The target was a predicted nucleic acid-binding protein containing a PIN domain, from Balneolaceae, and the binder was a nanobody; residues in both are numbered sequentially along the chain shown.

Target sequence: MAPKLLLDVNVCLDVLLDRKPFVSHSGKIFELGEEGKVALFISGLSFDTLFYVMRPQMGAKKSTDLLKLMLKHIAVAPVNQSVVSKALNANWKDLEDALQYYAALEQGCDFLISRNHTDFKTRELDKIKVLPPIQFLEESFNQK

Starting nanobody, the first reference: EVQLVESGGGLVQAGGSLRLSCVASGITISNDYMAWYRQPPGNERDWVATIYESTTYYADSVKGRFTVSRDNAKNTLYLQMNSLEPEDTATYYCWDDKHYIWGQGTLVTVSS

Modelled complex:
Amino acid sequence: MAPKLLLDVNVCLDVLLDRKPFVSHSGKIFELGEEGKVALFISGLSFDTLFYVMRPQMGAKKSTDLLKLMLKHIAVAPVNQSVVSKALNANWKDLEDALQYYAALEQGCDFLISRNHTDFKTRELDKIKVLPPIQFLEESFNQK
Amino acid sequence: EVQLVESGGGLVQAGGSLRLSCVASGITISNDYMAWYRQPPGNERDWVATIYESTTYYADSVKGRFTVSRDNAKNTLYLQMNSLEPEDTATYYCWDDKHYIWGQGTLVTVSS
Repeated sequence: MAPKLLLDVNVCLDVLLDRKPFVSHSGKIFELGEEGKVALFISGLSFDTLFYVMRPQMGAKKSTDLLKLMLKHIAVAPVNQSVVSKALNANWKDLEDALQYYAALEQGCDFLISRNHTDFKTRELDKIKVLPPIQFLEESFNQK
Repeated sequence: EVQLVESGGGLVQAGGSLRLSCVASGITISNDYMAWYRQPPGNERDWVATIYESTTYYADSVKGRFTVSRDNAKNTLYLQMNSLEPEDTATYYCWDDKHYIWGQGTLVTVSS
């Protein structure tokens, strides 16, 4: 069964905005999703941040079109009542990070991929790993 | 309140230099992926330079002329701009990727 990955906003931005040097590794993760070797997810909340960053650089129409194209290959992890309640009770300093983490857990993701991976307050009892793109590619993909 | 405030813009003659500052408040920016962008009049916002931890990256158009740096004690990001050209005229924006925040911008005008 293909591993399930929730992508942090910055990983998606690397690809959507061709951000060097990170696009090489973040882009490889998108390719694995297109090839069906992983199942990719993004939090529904992340779209606000994606649009906020993209619109000044390419305008509203192009941003929306590119996000629609991304959704052909990446599924949305919902942020429902359960996710919100768990995130609020976790008392993380950054609520958006907590919402992404608990959305990933609720979706049953095996990984959360972020270049700010050390900022996520993971618990050992949770069955999810938080890794940057390069480490995921080296450790998890090559093991199989 | 979380914000980034750019300063140091102004009018400068071609060949001159400016140093831009981006002061962060409400957050600590040490080791963050941070970047400078610029928006020329009537155009989209273009990437200029990035710093992540201690590593820096530059757009081809500014390599060798611009230097990005960070002073963690002052919670401030800098852009040293040398050998300025009229094509460098733009509003310059600071970006912090960890907190997903833009600054308000500072205008740089390079006269010929």

Every structure and every outcome described here was computed by a model; none was measured in an experiment.

The first step made the mutation Y52L in CDR2 of the binder. In the reference, Y52 packed against F22 of the target. Predicted affinity decreased, and the reference stood. L52 was not placed reliably, so its contacts are unknown; the loss of an aromatic partner for F22 may have contributed.

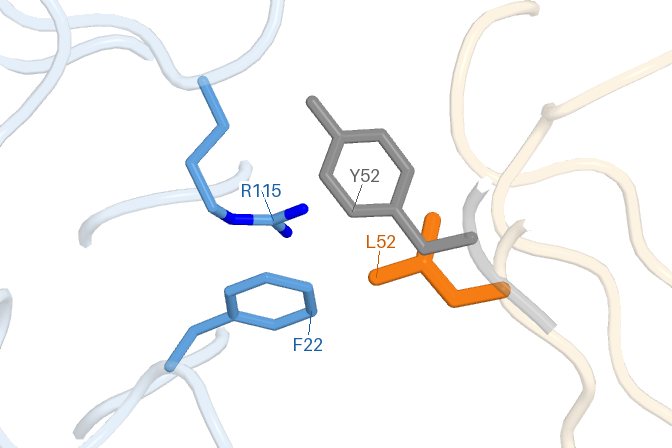
Close-up of Y52L with target residues F22 and R115; the old side chain is gray, the new one orange and the target's residues blue. The close-ups each come from a single predicted structure, whose polar contacts are dashed; only those that persist from model to model count as bonds in the text.

The second step, Y57H, also fell in CDR2. Y57 had rested against P21 of the target. The variant underperformed the reference in silico, and the starting design was kept. The model gave no dependable position for H57, and the contacts do not explain the loss.

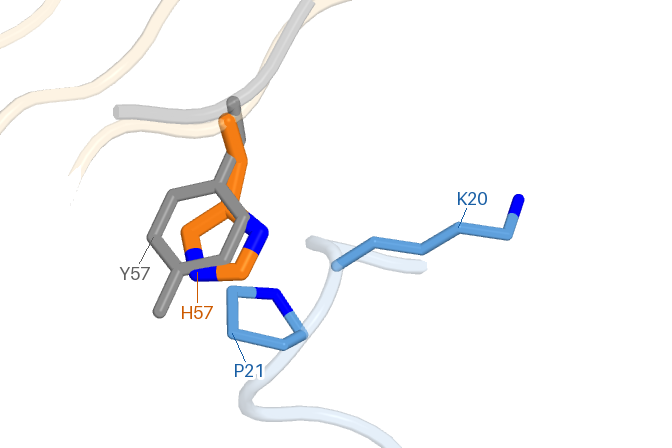
Close-up of Y57H with target residues K20 and P21.

The third step joined two mutations, Y33M in CDR1 and Y52F in CDR2. Both tyrosines had packed on the target's F22. The pair was predicted to bind worse, so the reference did not change. Neither new side chain was modelled with confidence. Replacing two aromatic residues with one may have weakened the packing around F22, but the two mutations cannot be separated here.

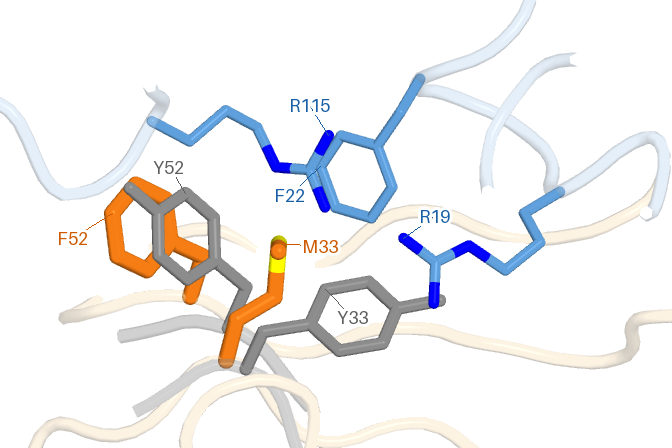
Close-up of Y33M and Y52F with target residues R19, F22 and R115.

The fourth step was K98W in CDR3. K98 had packed on N116 of the target and formed a salt bridge with D119. By the score the variant was inferior, and K98 was retained. W98 had no trustworthy placement, but tryptophan carries no charge and cannot replace a salt bridge to an acidic residue, which probably counted against it.

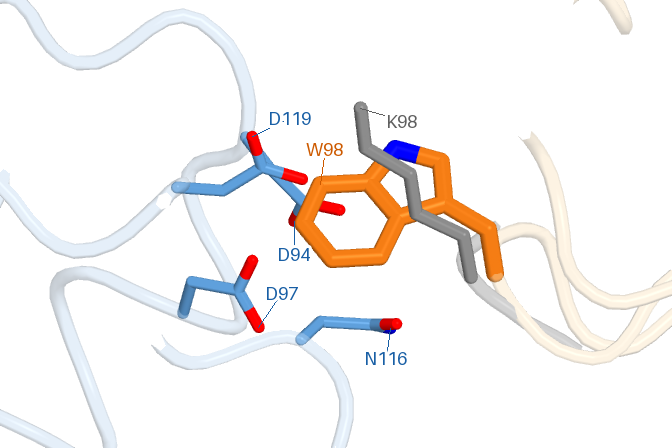
Close-up of K98W with target residues D94, D97, N116 and D119.

The fifth step returned to position 57 with Y57V, again replacing the tyrosine that lay against the target's P21. Predicted affinity was essentially unchanged, and the reference was not replaced. Where V57 sat was uncertain. A small nonpolar side chain is at least compatible with proline, which may be why nothing was lost.

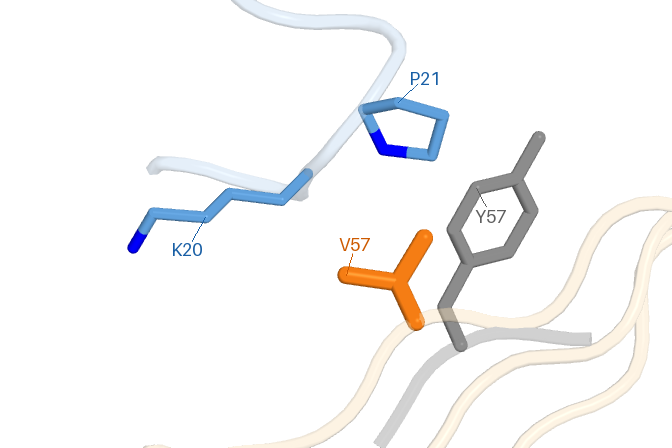
Close-up of Y57V with target residues K20 and P21.

The sixth step made D97Y in CDR3. D97 had formed salt bridges with two basic target residues, R19 and R115. Predicted binding was weaker, and D97 stayed. No contacts could be assigned to Y97 with confidence. The likely reason is electrostatic: tyrosine lacks the negative charge that had answered the two arginines.

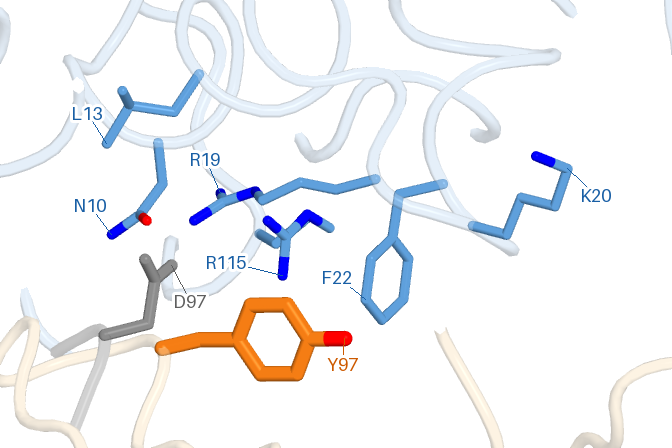
Close-up of D97Y with target residues N10, L13, R19, K20, F22 and R115.

The seventh step combined Y33K in CDR1 with Y100L in CDR3. Y33 had packed on F22 of the target, while Y100 had packed on V9, T49 and E96 and hydrogen-bonded to D8. The double variant was ranked below the reference, which was carried forward. Both new side chains were poorly resolved in the model. A charged lysine is a poor match for nonpolar F22, which may have mattered, although this step alone could not divide the loss between the two mutations.

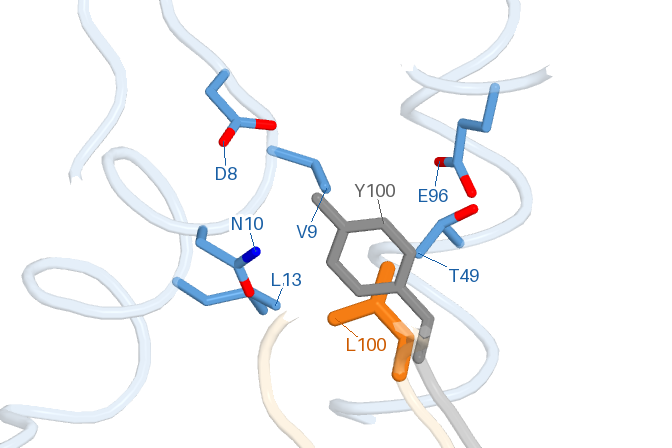
Close-up of Y100L from the paired variant, with target residues D8, V9, N10, L13, T49 and E96.

The eighth step was K98G, at the CDR3 lysine that packed on the target's N116 and paired with D119. The variant was predicted to bind worse than the reference, which remained in place. The local structure around G98 was uncertain. Glycine has no side chain with which to reach D119, so loss of the salt bridge is again the probable cause.

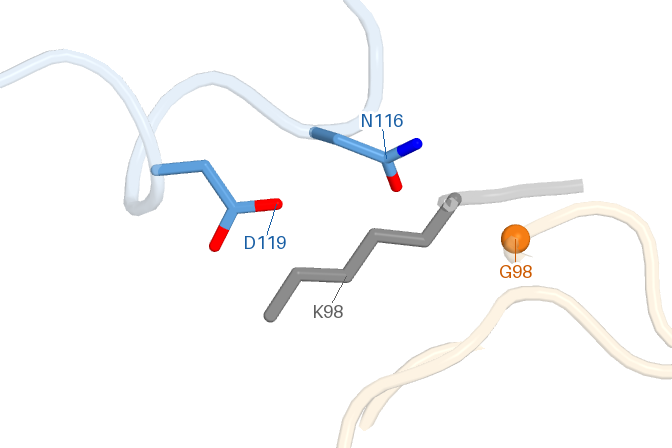
Close-up of K98G with target residues N116 and D119.

The ninth step tested Y100L by itself. The tyrosine's contacts were those already described: packing on V9, T49 and E96 of the target, and a hydrogen bond to D8. In silico the variant matched the reference, which was kept. L100 still packed on V9 and T49, and this retained nonpolar contact may have offset the lost hydrogen bond. The result also suggests that Y33K accounted for much of the loss in the seventh step.

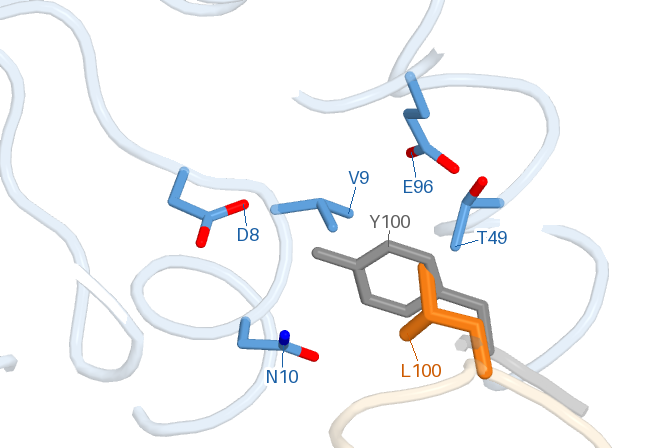
Close-up of Y100L with target residues D8, V9, N10, T49 and E96.

The tenth step paired Y33V in CDR1 with I101F in CDR3. Y33 had packed on the target's F22, and I101 had made only marginal contact with the target's Y52. The double variant outperformed the reference in silico by a large margin and became the new reference. V33 kept its packing on F22, and F101 touched the target's Y52 as lightly as before. The binder's pose shifted, however: W47 now packed on K20 and P21, and T50 on P21, while Y37 lost Q57 and E44 lost Q57 and M58. The new packing by W47 and T50 may have helped, but the gain belongs to the pair, not to either mutation alone.

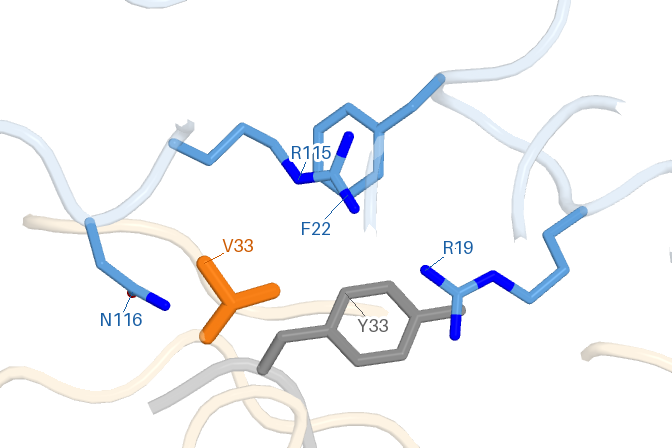
Close-up of Y33V with target residues R19, F22, R115 and N116.

The eleventh step, made on that new reference, was W95F in CDR3. W95 had packed on V53 of the target. Predicted affinity increased, and the variant became the reference. F95 still packed on V53. Elsewhere, Y37 regained Q57 and E44 regained Q57 and M58, whereas the contacts of W47 with K20 and P21 and of T50 with P21 disappeared. A smaller aromatic ring may simply have fitted better beside V53.

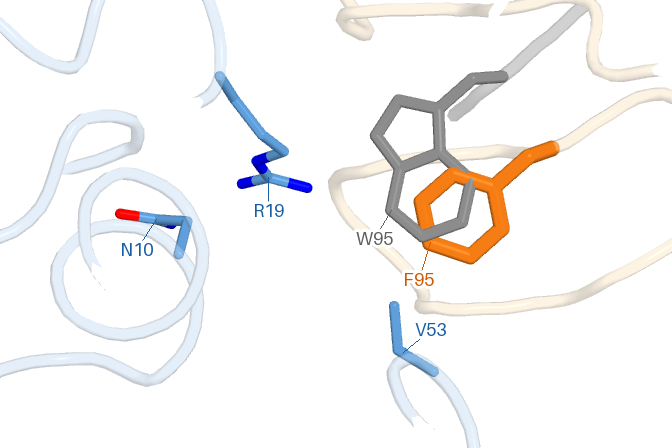
Close-up of W95F with target residues N10, R19 and V53.

The twelfth step was D97T. In the current reference D97 bridged to R19 and R115 of the target, though it also lay near D14, a residue of like charge. The variant was far inferior by the score, and D97 was kept. T97 could not be positioned reliably. Threonine is polar but uncharged, so the loss of both salt bridges probably outweighed any relief from D14.

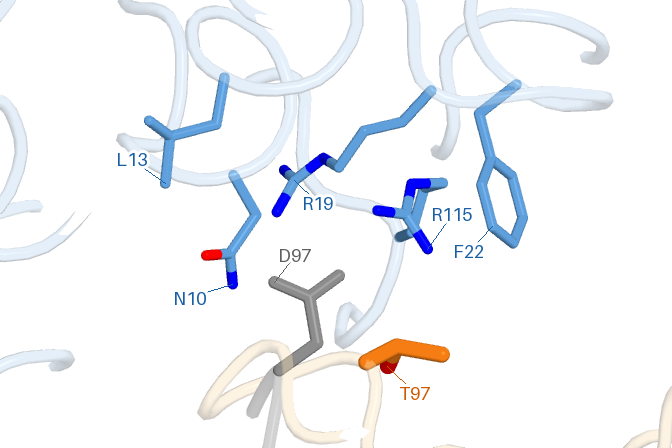
Close-up of D97T with target residues N10, L13, R19, F22 and R115.

The thirteenth step joined D97S and Y100H, both in CDR3. D97 had the same contacts as in the previous step. Y100 now packed on V9, N10, L13, T49 and V53 of the target, and its side chain hydrogen-bonded to N10, including to that residue's backbone. Predicted binding was much weaker, and the reference survived. Neither replacement was placed with confidence. Uncharged serine could not maintain the salt bridges, a likely part of the loss; the share due to Y100H is unknown.

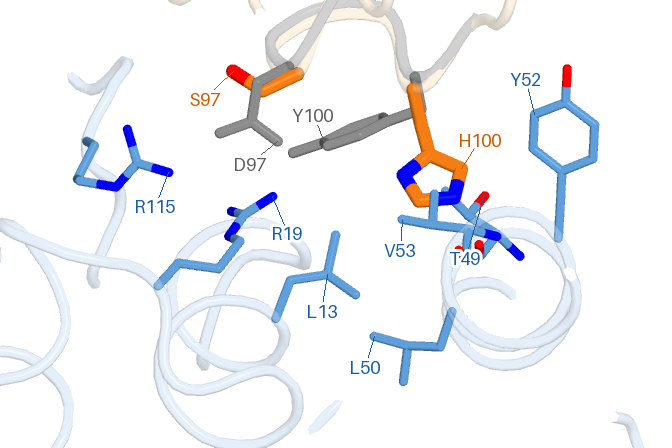
Close-up of Y100H and D97S, laid onto the earlier design's pose, with target residues L13, R19, T49, L50, Y52, V53 and R115.

The fourteenth step, Y57N, replaced the CDR2 tyrosine that packed on the target's P21. The score barely distinguished the variant from the reference, which was left as it was. N57 made only slight contact with K20 and P21. The tyrosine's packing there may therefore have contributed little.

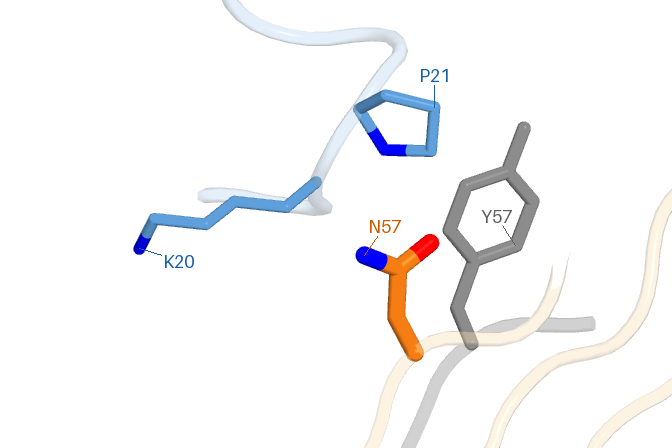
Close-up of Y57N with target residues K20 and P21.

The fifteenth step was F101L in CDR3, where F101 lightly touched Y52 of the target. The variant was predicted to bind worse, and F101 remained. L101 had no stable contact with the target, and the pose shifted: W47 packed on K20 and P21 and T50 on P21, while Y37 lost Q57 and E44 lost Q57 and M58. Leucine lacks the aromatic ring that phenylalanine offered to the target's Y52, which may be one reason.

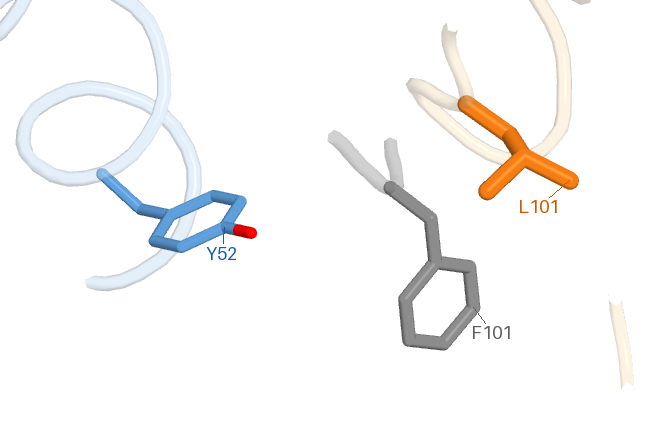
Close-up of F101L with target residue Y52.

The sixteenth step made Y57F, which removed only the hydroxyl group from the tyrosine packed on the target's P21. The variant underperformed the reference, so Y57 was retained. F57 still packed on P21. W102 lost its packing on P56, and D97 no longer lay close to D14, but these changes do not clearly explain the result.

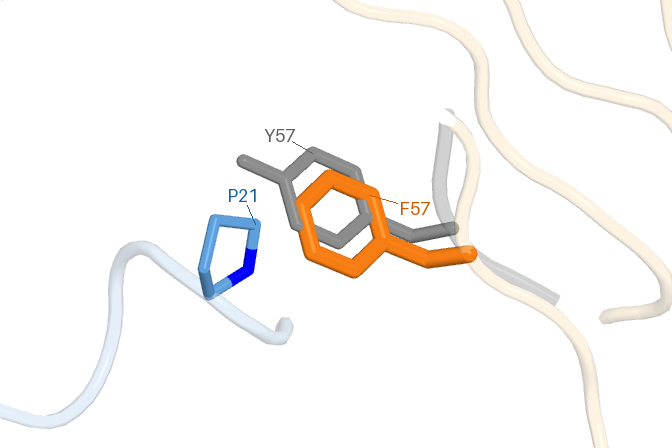
Close-up of Y57F with target residue P21.

The seventeenth step combined K98Q and F101V in CDR3. K98 had packed on N116 and bridged to D119 of the target; F101 had made its light contact with the target's Y52. Predicted affinity decreased sharply, and the reference stood. Neither new side chain was modelled dependably. Neutral glutamine cannot form the salt bridge to D119, which probably contributed, but the effects of the two mutations were not separated.

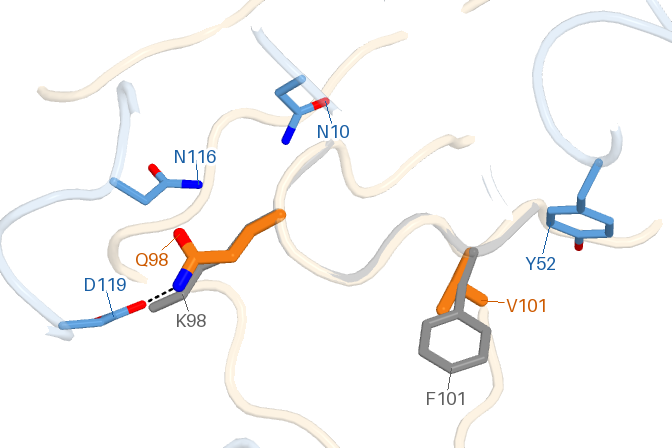
Close-up of K98Q and F101V with target residues N10, Y52, N116 and D119.

The eighteenth step was Y100I in CDR3. Y100 had packed on V9, N10, L13, T49 and V53 of the target and hydrogen-bonded to N10. The variant was superior to the reference by a wide margin and replaced it. I100 packed on only N10 and T49, and W102 lost P56, but D97 gained hydrogen bonds to N10, one of them from its backbone. These new bonds may have more than compensated for those of the tyrosine.

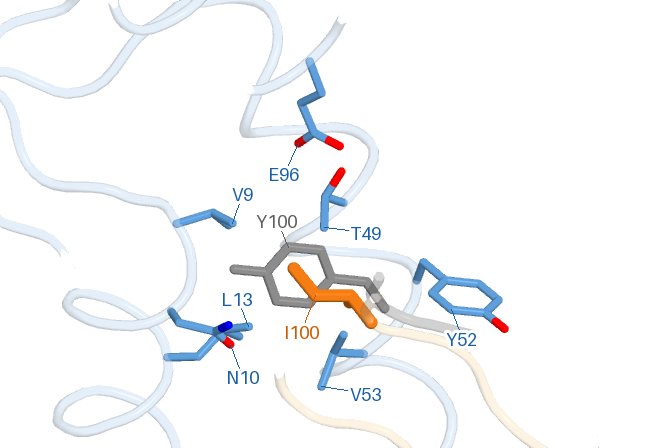
Close-up of Y100I with target residues V9, N10, L13, T49, Y52, V53 and E96.

That variant was the best design overall, predicted to be far better than the starting nanobody. It carried Y33V, W95F, Y100I and I101F.

Final nanobody: EVQLVESGGGLVQAGGSLRLSCVASGITISNDVMAWYRQPPGNERDWVATIYESTTYYADSVKGRFTVSRDNAKNTLYLQMNSLEPEDTATYYCFDDKHIFWGQGTLVTVSS

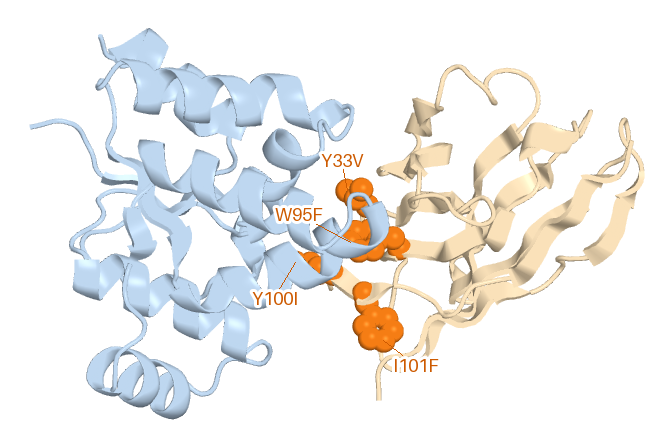
The whole final complex, with the target pale blue, the binder pale orange and the side chains that differ from the start shown as orange spheres.

Taken together, the predictions favor a binder that answers this target's charges and packs on its nonpolar patches. Position 97 needs a negative charge for R19 and R115, and position 98 a positive charge for D119; every uncharged replacement tried at either scored worse, though some came in pairs. Position 95 favors phenylalanine over tryptophan against V53. Position 100 tolerated leucine in the starting design and strongly favored isoleucine in the later one. Position 101 favors phenylalanine over leucine. Valine at position 33 suits F22 but was tested only with I101F, while lysine there is probably best avoided. Tyrosine at position 52 is preferable to leucine; phenylalanine was never tried alone. Position 57 accepted valine or asparagine, but not histidine or phenylalanine, for no clear reason. Framework residues Y37, E44 and R45 also contact the target, around P56, Q57 and M58, but were never varied, so their importance remains open.